User: A lone histidine sits among the leucines of a helical face on the phage regulatory protein Rha. How does this 91-residue minibinder meet that face?

Target: MSALTVTPVTMSSREIARLTGKQHKNVVRDIREMLQALEEDGSDLSHVAERKDARGYTSEFRLDRELTETLLTGYSVPLRRKVVRRLHELEDATRPKQLQDTVATPVAALVDLAKLTLEHLPNLGENSKQALLSVLTEQALGHKVIPLPKVDEHLMPAGEVGKLLGISGAMVGRLANANGLKISAYGEYRLDKSKHSSKQVESFVYNAAGLGRLRELLAAKQAA

Starting binder: SEEDEKEIEELQNVIEDFKERKEDLIEEFDELYVEPLQKFVEEVGPDNKDAIEEYREFLMDLYESFKDALRRIYMIVYDSIMEQIEELRNS

The two are predicted to dock like this:
């Protein structure tokens, strides 16, 4: 699971006007004077968003944090506080603490499914139990806390996988390519280091997870 | 076999029950993004469209990862049961 990236928020000139009680046209004028002064000192202003109406008049400016704070230096202390407080609220709204509420339902569902697994399969092997716990903790905590089990895995060429699934090795390769399964989670590439090949054929060999994913995809295809 | 065939049938029923549960949960998860997205729009305002779209994409990716976790749990169940079936057929 990738970490939540905080998306930079912008402050609208219309919201600044609303929060400060200033007329929007006056906020727009203040912004223009600020931008003109910054342009004269060579500042990069390419990130400022200006939206115009059908007549070509400015309908809205959007400012980043730095420009919003720069604008506010000319405002009274109470007005600066209102706008800065709102900017902090917007930044907090994009932060990961909202994640706790948004994941409660799916985490509970995963835990319930794991309980059902242990009820139906009380003799589940230690590696399978560790894999189950790794899945649960990765999703519930947003990162792996319990490592996946390390096993001496038999890595299987496509032909061997095909025998286990009742399909050809070529079909295994096509199914894996169509579904993007040739990644480290499902196996590894094996090179023939003792041969010069006129074709650069790397053979992907599958671990148990790769076999399982292919079995699932094959079952879904047969059900269709 | 006699009693083995009955046990195999019961194990196959367990696979189907877990498959159905997984599919039901996936369907439920497809709708989970709606409420948190609506709350986000209320907090940032509807005019903050770029932030809203980025948050929507984040939520969709997040719930996709939970659906993938459901699939991984099902495969643990499936593989364990298929090993038990294979042992019964080879006994």
């Amino acid at each position: 699971m990738s970490a939540l990236t905080v998306t930079p928020v912008t402050m609208s000139s219309r919201e600044i006007a609303r929060l400060t009680g200033k007329q929007h046209k006056n906020v727009v004028r203040d912004i223009r004077e600020m931008l003109q002064a910054l342009e004269e000192d060579g500042s990069d202003l390419s990130h400022v968003a200006e939206r115009k109406d059908a007549r070509g008049y400015t309908s809205e400016f959007r400012l980043d944090r730095e420009l919003t704070e720069t604008l506010l230096t000319g405002y009274s202390v109470p007005l600066r506080r209102k706008v800065v407080r709102r900017l902090h609220e917007l930044e907090d709204a994009t932060r990961p603490k909202q994640l706790q509420d948004t994941v409660a339902t799916p985490v509970a569902a995963l835990v319930d499914l794991a309980k059902l697994t242990l009820e139906h399969l009380p003799n589940l092997g230690e590696n399978s139990k560790q894999a189950l716990l790794s899945v649960l903790t990765e999703q519930a905590l947003g990162h792996k806390v319990i490592p996946l089990p390390k096993v001496d895995e038999h890595l299987m060429p496509a032909g061997e996988v095909g025998k286990l699934l009742g399909i050809s090795g070529a079909m295994v390769g096509r199914l894996a390519n169509a579904n993007g399964l040739k990644i480290s989670a499902y196996g590894e590439y094996r090179l023939d280091k003792s041969k010069h090949s006129s074709k650069q054929v790397e053979s992907f060999v599958y671990n148990a997870a790769g076999l399982g994913r292919l079995r699932e995809l094959l079952a879904a295809k047969q059900a269709a | 076999s006699e009693e083995d065939e009955k046990e195999i049938e019961e194990l196959q029923n367990v696979i189907e029950d877990f498959k159905e549960r997984k599919e039901d949960l996936i369907e439920e998860f497809d709708e989970l993004y709606v409420e948190p997205l609506q709350k986000f729009v209320e907090e940032v305002g509807p005019d903050n469209k770029d932030a809203i779209e980025e948050y929507r994409e984040f939520l969709m990716d997040l719930y996709e990862s939970f659906k993938d976790a459901l699939r991984r749990i099902y495969m643990i169940v499936y593989d364990s049961i298929m090993e038990q079936i294979e042992e019964l057929r080879n006994s």

Advisor: All structures and binding outcomes here are computed, not measured. The binder's first helix lays F18 against that histidine, H120, while its second brings F66, L70 and I73 to the target's hydrophobic surface. Each trial edits the template, meaning the best design so far.

User: Would the binder bind better or worse after L70A?

Advisor: Better, by prediction. In the binder's second helix, L70 rests on target L110, whereas alanine only grazes L110 and L113. The pose shifts: binder L25 reaches target L113, binder F29 reaches L110, and binder F66 leaves target V107. A smaller side chain may let the first helix settle closer. L70A enters the template.

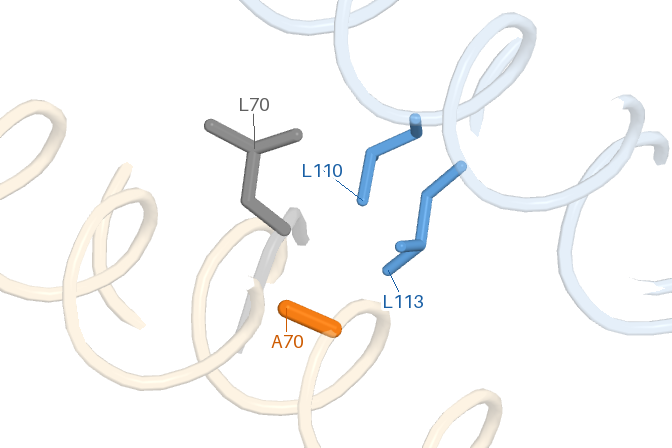
L70A, with the old side chain gray, the new one orange, and target L110 and L113 blue. Only one of the repeated predictions is pictured each time, with dashes for its possible hydrogen bonds; the text follows the consensus of the predictions, so the two can differ.

User: Comment on whether E43N favours or disfavours binding.

Advisor: It favours predicted binding and is carried forward. Binder E43, in the first helix, has no lasting contact; asparagine touches target A93 and makes a backbone hydrogen bond with R86. As the binder shifts, its F40 meets target T94, its F58 meets L4, and its N48 hydrogen-bonds to the T10 backbone, though its Y63 leaves T102. The benefit may come from this wider repositioning.

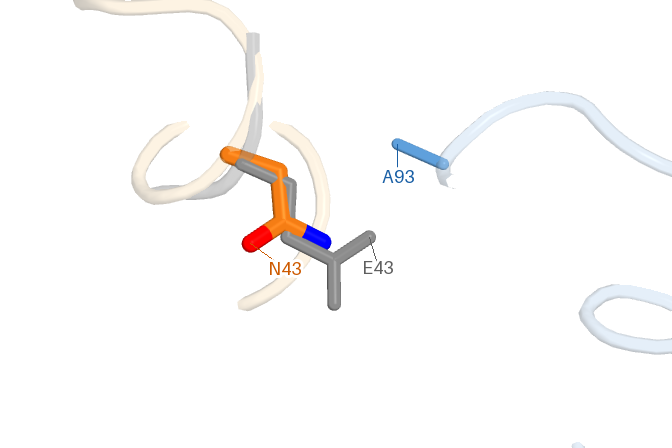
E43N beside target A93, with the old binder laid onto the new pose.

User: Does F58I strengthen binding?

Advisor: No, modelled binding stays about the same. This second-helix position trades target L4 for L99, perhaps an even exchange of hydrophobic contacts. The template keeps F58.

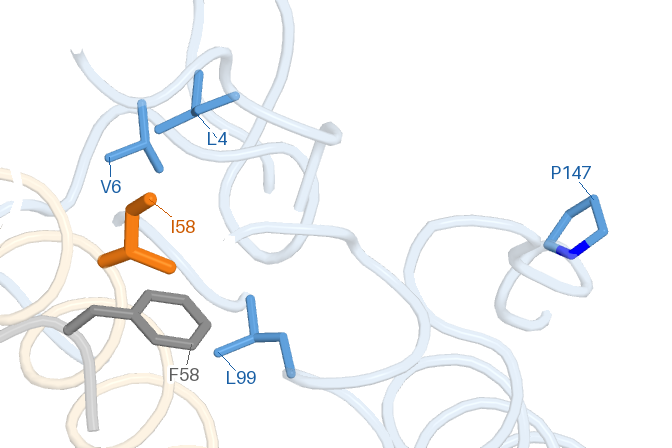
F58I with target L4, V6, L99 and P147.

User: What is the net effect of F29W?

Advisor: No net effect is predicted. In the first helix, tryptophan keeps phenylalanine's contacts with target P106 and L110 but loses A109. Binder L25 leaves target L113, while binder D50 gains a salt bridge to target R51. These changes may cancel out, and F29 stays.

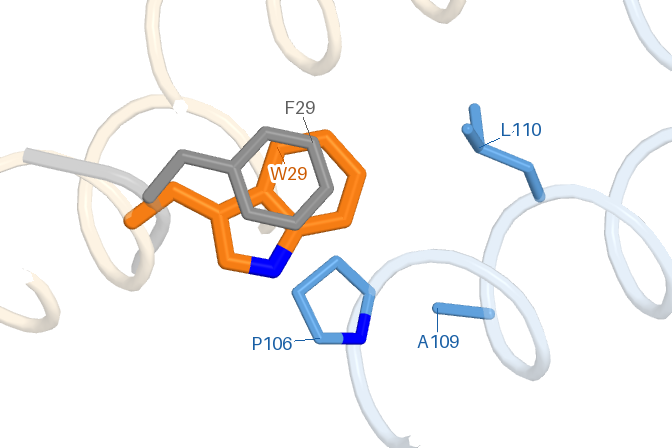
F29W with target P106, A109 and L110, the old binder overlaid on the new pose.

User: Is N48L harmful or helpful to the complex?

Advisor: Very harmful, in the prediction. Binder N48, in the loop between the helices, hydrogen-bonds to target T10, including its backbone. Leucine's side chain cannot form such bonds, which may explain the loss, though the variant cannot be placed reliably.

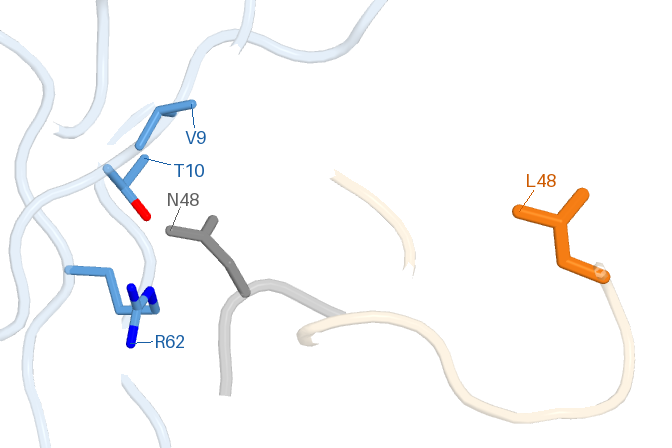
N48L laid onto the earlier pose, near target V9, T10 and R62.

User: Would binding be better or worse after F66Y?

Advisor: Worse, the prediction suggests. In the second helix, tyrosine keeps phenylalanine's contacts with target V103, P106 and Q139 and adds V107. Its hydroxyl may crowd this largely nonpolar spot or be costly to bury.

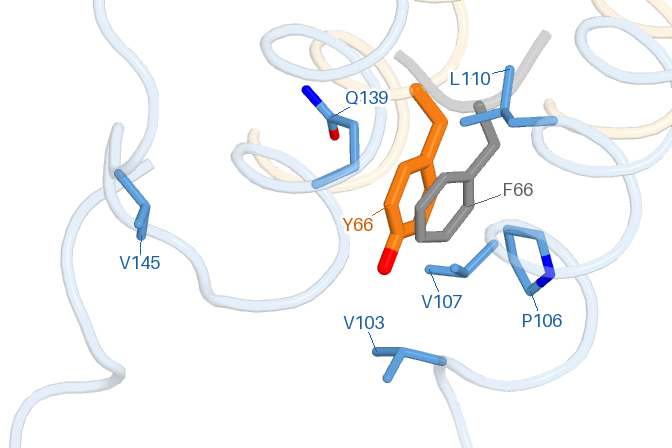
F66Y among target V103, P106, V107 and Q139.

User: Does L62Y favour or disfavour binding?

Advisor: It disfavours computed binding. Like leucine, tyrosine at this second-helix position touches target V103, but it also reaches H143 and I146, and the pose moves. Despite other new contacts, binder P36, F40 and N43 lose target T102, T94 and R86 respectively. The larger ring seems to pull the first helix out of place.

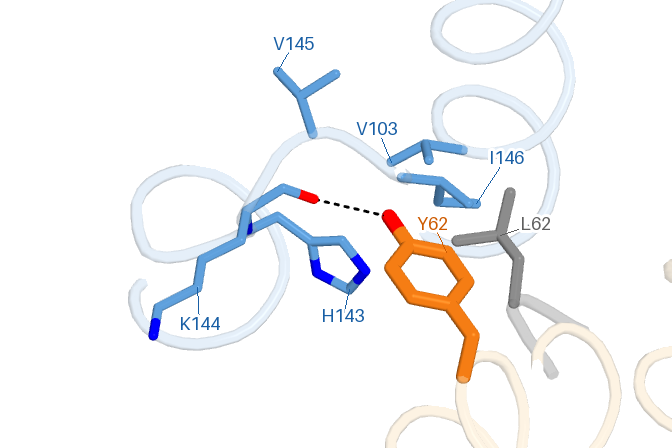
L62Y with target V103, H143 and I146.

User: Does R72E strengthen binding?

Advisor: No, it is expected to stay similar. Reversing this second-helix charge removes a salt bridge with target E138 but preserves contact with V135, suggesting that the bridge adds little. The template retains R72.

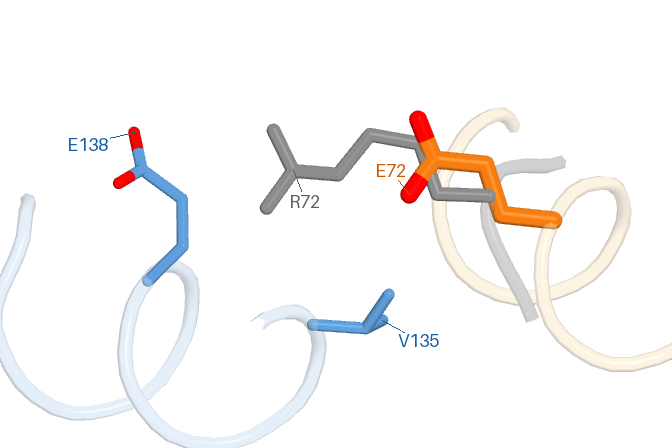
R72E beside target V135 and E138.

User: What is the net effect of altering the template with E27K?

Advisor: Essentially none is predicted. Neither glutamate nor lysine steadily engages the target from this first-helix position, and E27 stays.

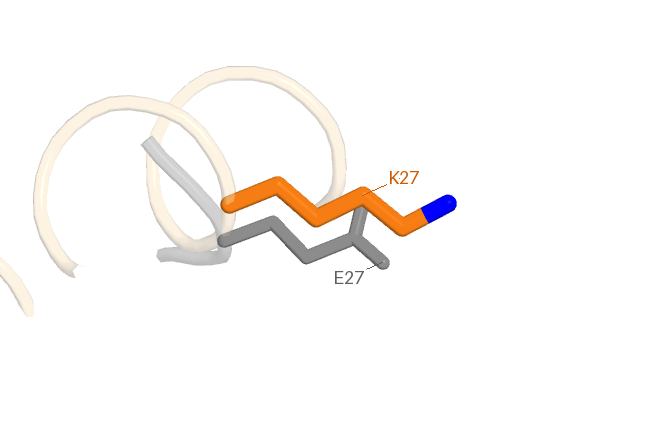
E27K, with no target residue close enough to draw.

User: Is E57D harmful or helpful?

Advisor: Neither; it is modelled as roughly neutral. The edit shortens an acidic side chain in the second helix, with no persistent target contact before or after. The template is unchanged.

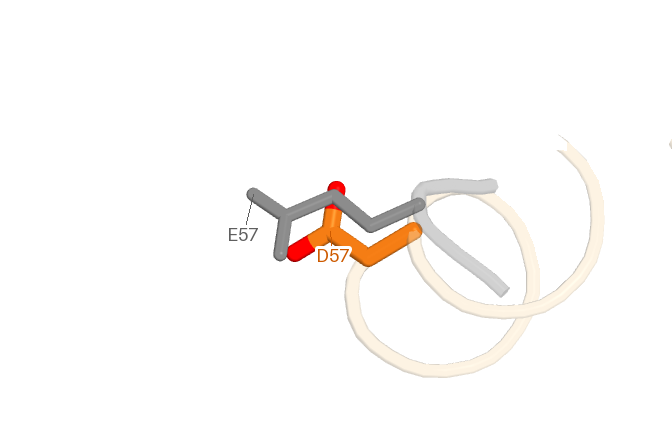
E57D, with no target residue within drawing range.

User: Would the binder bind better or worse with N48G?

Advisor: Far worse, by prediction, and no dependable pose emerges. Glycine removes the loop side chain that faces target T10. Since leucine also fares badly, asparagine's hydrogen bonding is probably what both lack.

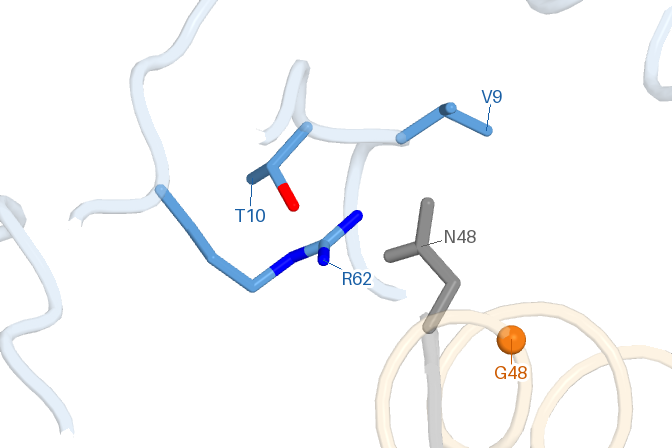
N48G laid onto the earlier pose, near target V9, T10 and R62.

User: Comment on whether R21V favours or disfavours binding.

Advisor: It disfavours modelled binding. From the first helix, arginine lies against target L113 and L116, while valine scarcely reaches L113. Binder N48 also loses its bond to the target T10 backbone. Arginine's long hydrocarbon stem likely supplies packing that valine cannot.

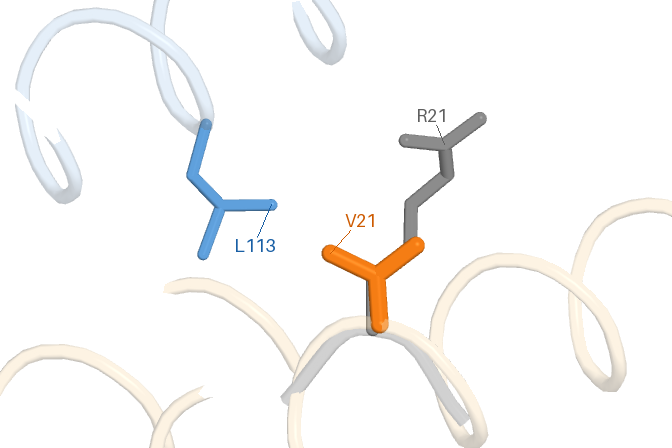
R21V near target L113, with the old binder laid onto the new pose.

User: Does V44M strengthen binding?

Advisor: No, predicted binding gets much weaker. Binder V44, late in the first helix, sits against target L90. Methionine may be too long for that space, but its pose is too uncertain for contacts to confirm this.

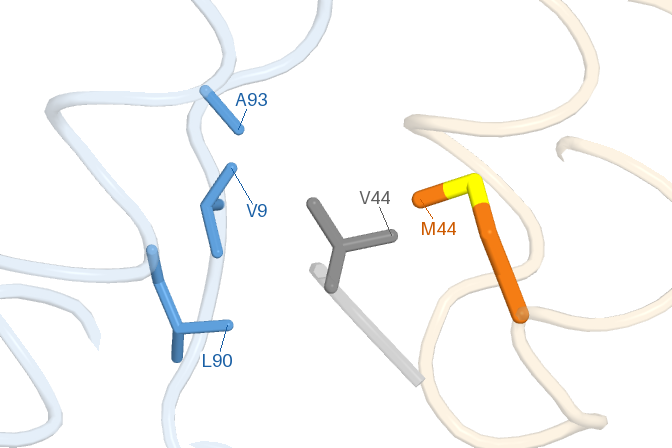
V44M laid onto the earlier pose, with target V9, L90 and A93.

User: What is the net effect of F66A?

Advisor: A net gain in computed binding. Losing this second-helix ring gives up packing against target V103, P106 and Q139, but A66 makes a backbone hydrogen bond to Q139. Binder N48 gains target V9, and binder Y55 and F58 reach T102, while binder L25, P36 and N43 lose some packing. Given tyrosine's result, less bulk plausibly allows a better fit. F66A joins the template.

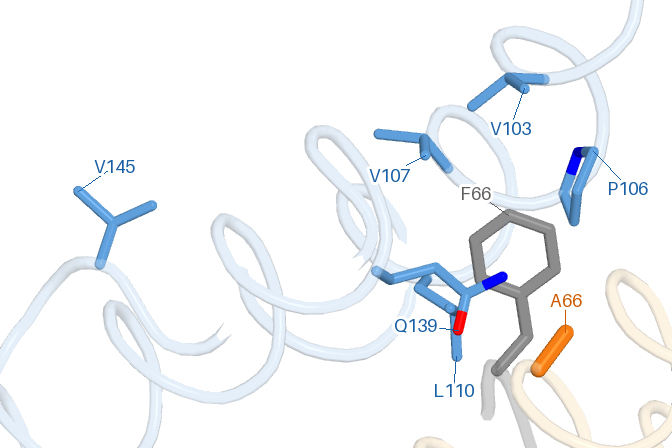
F66A among target V103, P106, L110 and Q139.

User: Is F18Q harmful or helpful to the complex?

Advisor: Very harmful, according to the prediction. In the first helix, F18 nestles among target L113, L116, T117 and H120; glutamine offers only a hydrogen bond to T117. Binder A66 also loses its bond to target Q139. New contacts elsewhere apparently cannot make up for the ring's coverage of this patch.

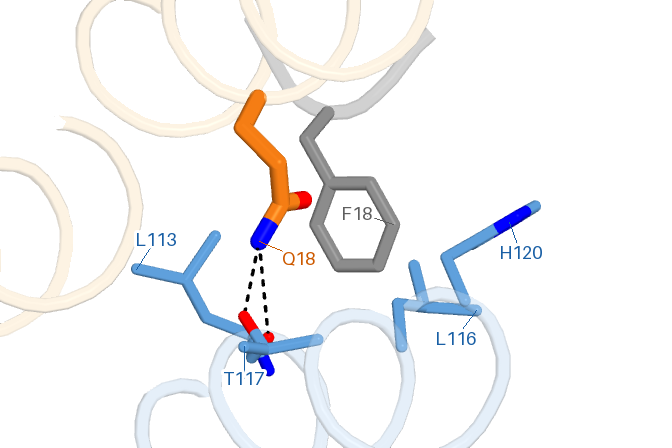
F18Q with target L113, L116, T117 and H120.

User: Would binding be better or worse after A66G?

Advisor: Worse, as modelled. The backbone hydrogen bond to target Q139 survives, and binder K49 even moves away from the like-charged target R51, so the contacts do not explain it. Glycine may destabilise the second helix, which alanine supports.

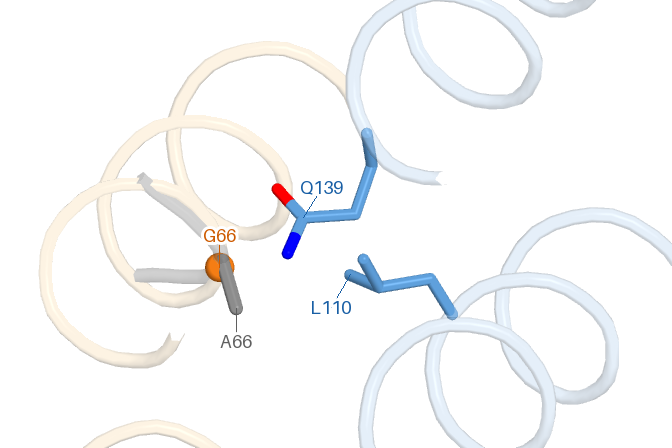
A66G with target L110 and Q139, the old binder overlaid on the new pose.

User: Which design comes out best, and what does this target want?

Advisor: The best carries E43N/F66A/L70A and is predicted to bind far better than the start.

Its sequence: SEEDEKEIEELQNVIEDFKERKEDLIEEFDELYVEPLQKFVENVGPDNKDAIEEYREFLMDLYESAKDAARRIYMIVYDSIMEQIEELRNS

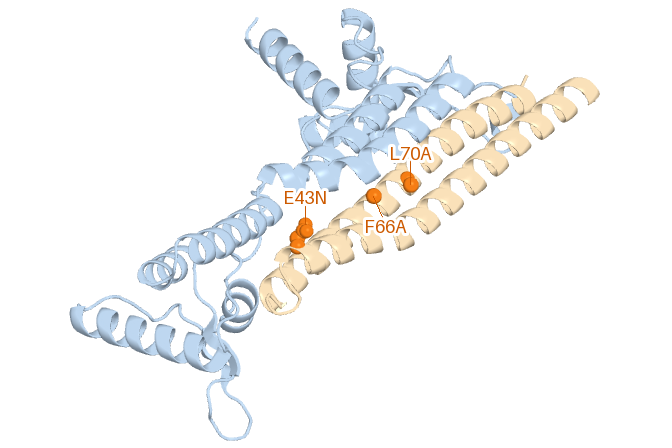
The final complex, with the target pale blue, the binder pale orange and side chains that differ from the start as orange spheres.

The predictions favour an aromatic ring at binder position 18, against the target patch around H120, and a long side chain at 21. Around the binder's loop, they favour asparagine at 43, compact valine at 44 against target L90, and asparagine at 48 to hydrogen-bond with target T10. In the second helix, alanine is preferred at 66 and 70. Binder I73, I76 and V77 add hydrophobic packing, though no trial tests them.

The substitutions tried at binder positions 27, 29, 57, 58 and 72 make little predicted difference. The predictions argue against tyrosine at 62, an aromatic ring or glycine at 66, and valine at 21, and most strongly against glutamine at 18, methionine at 44, or losing the polar side chain at 48.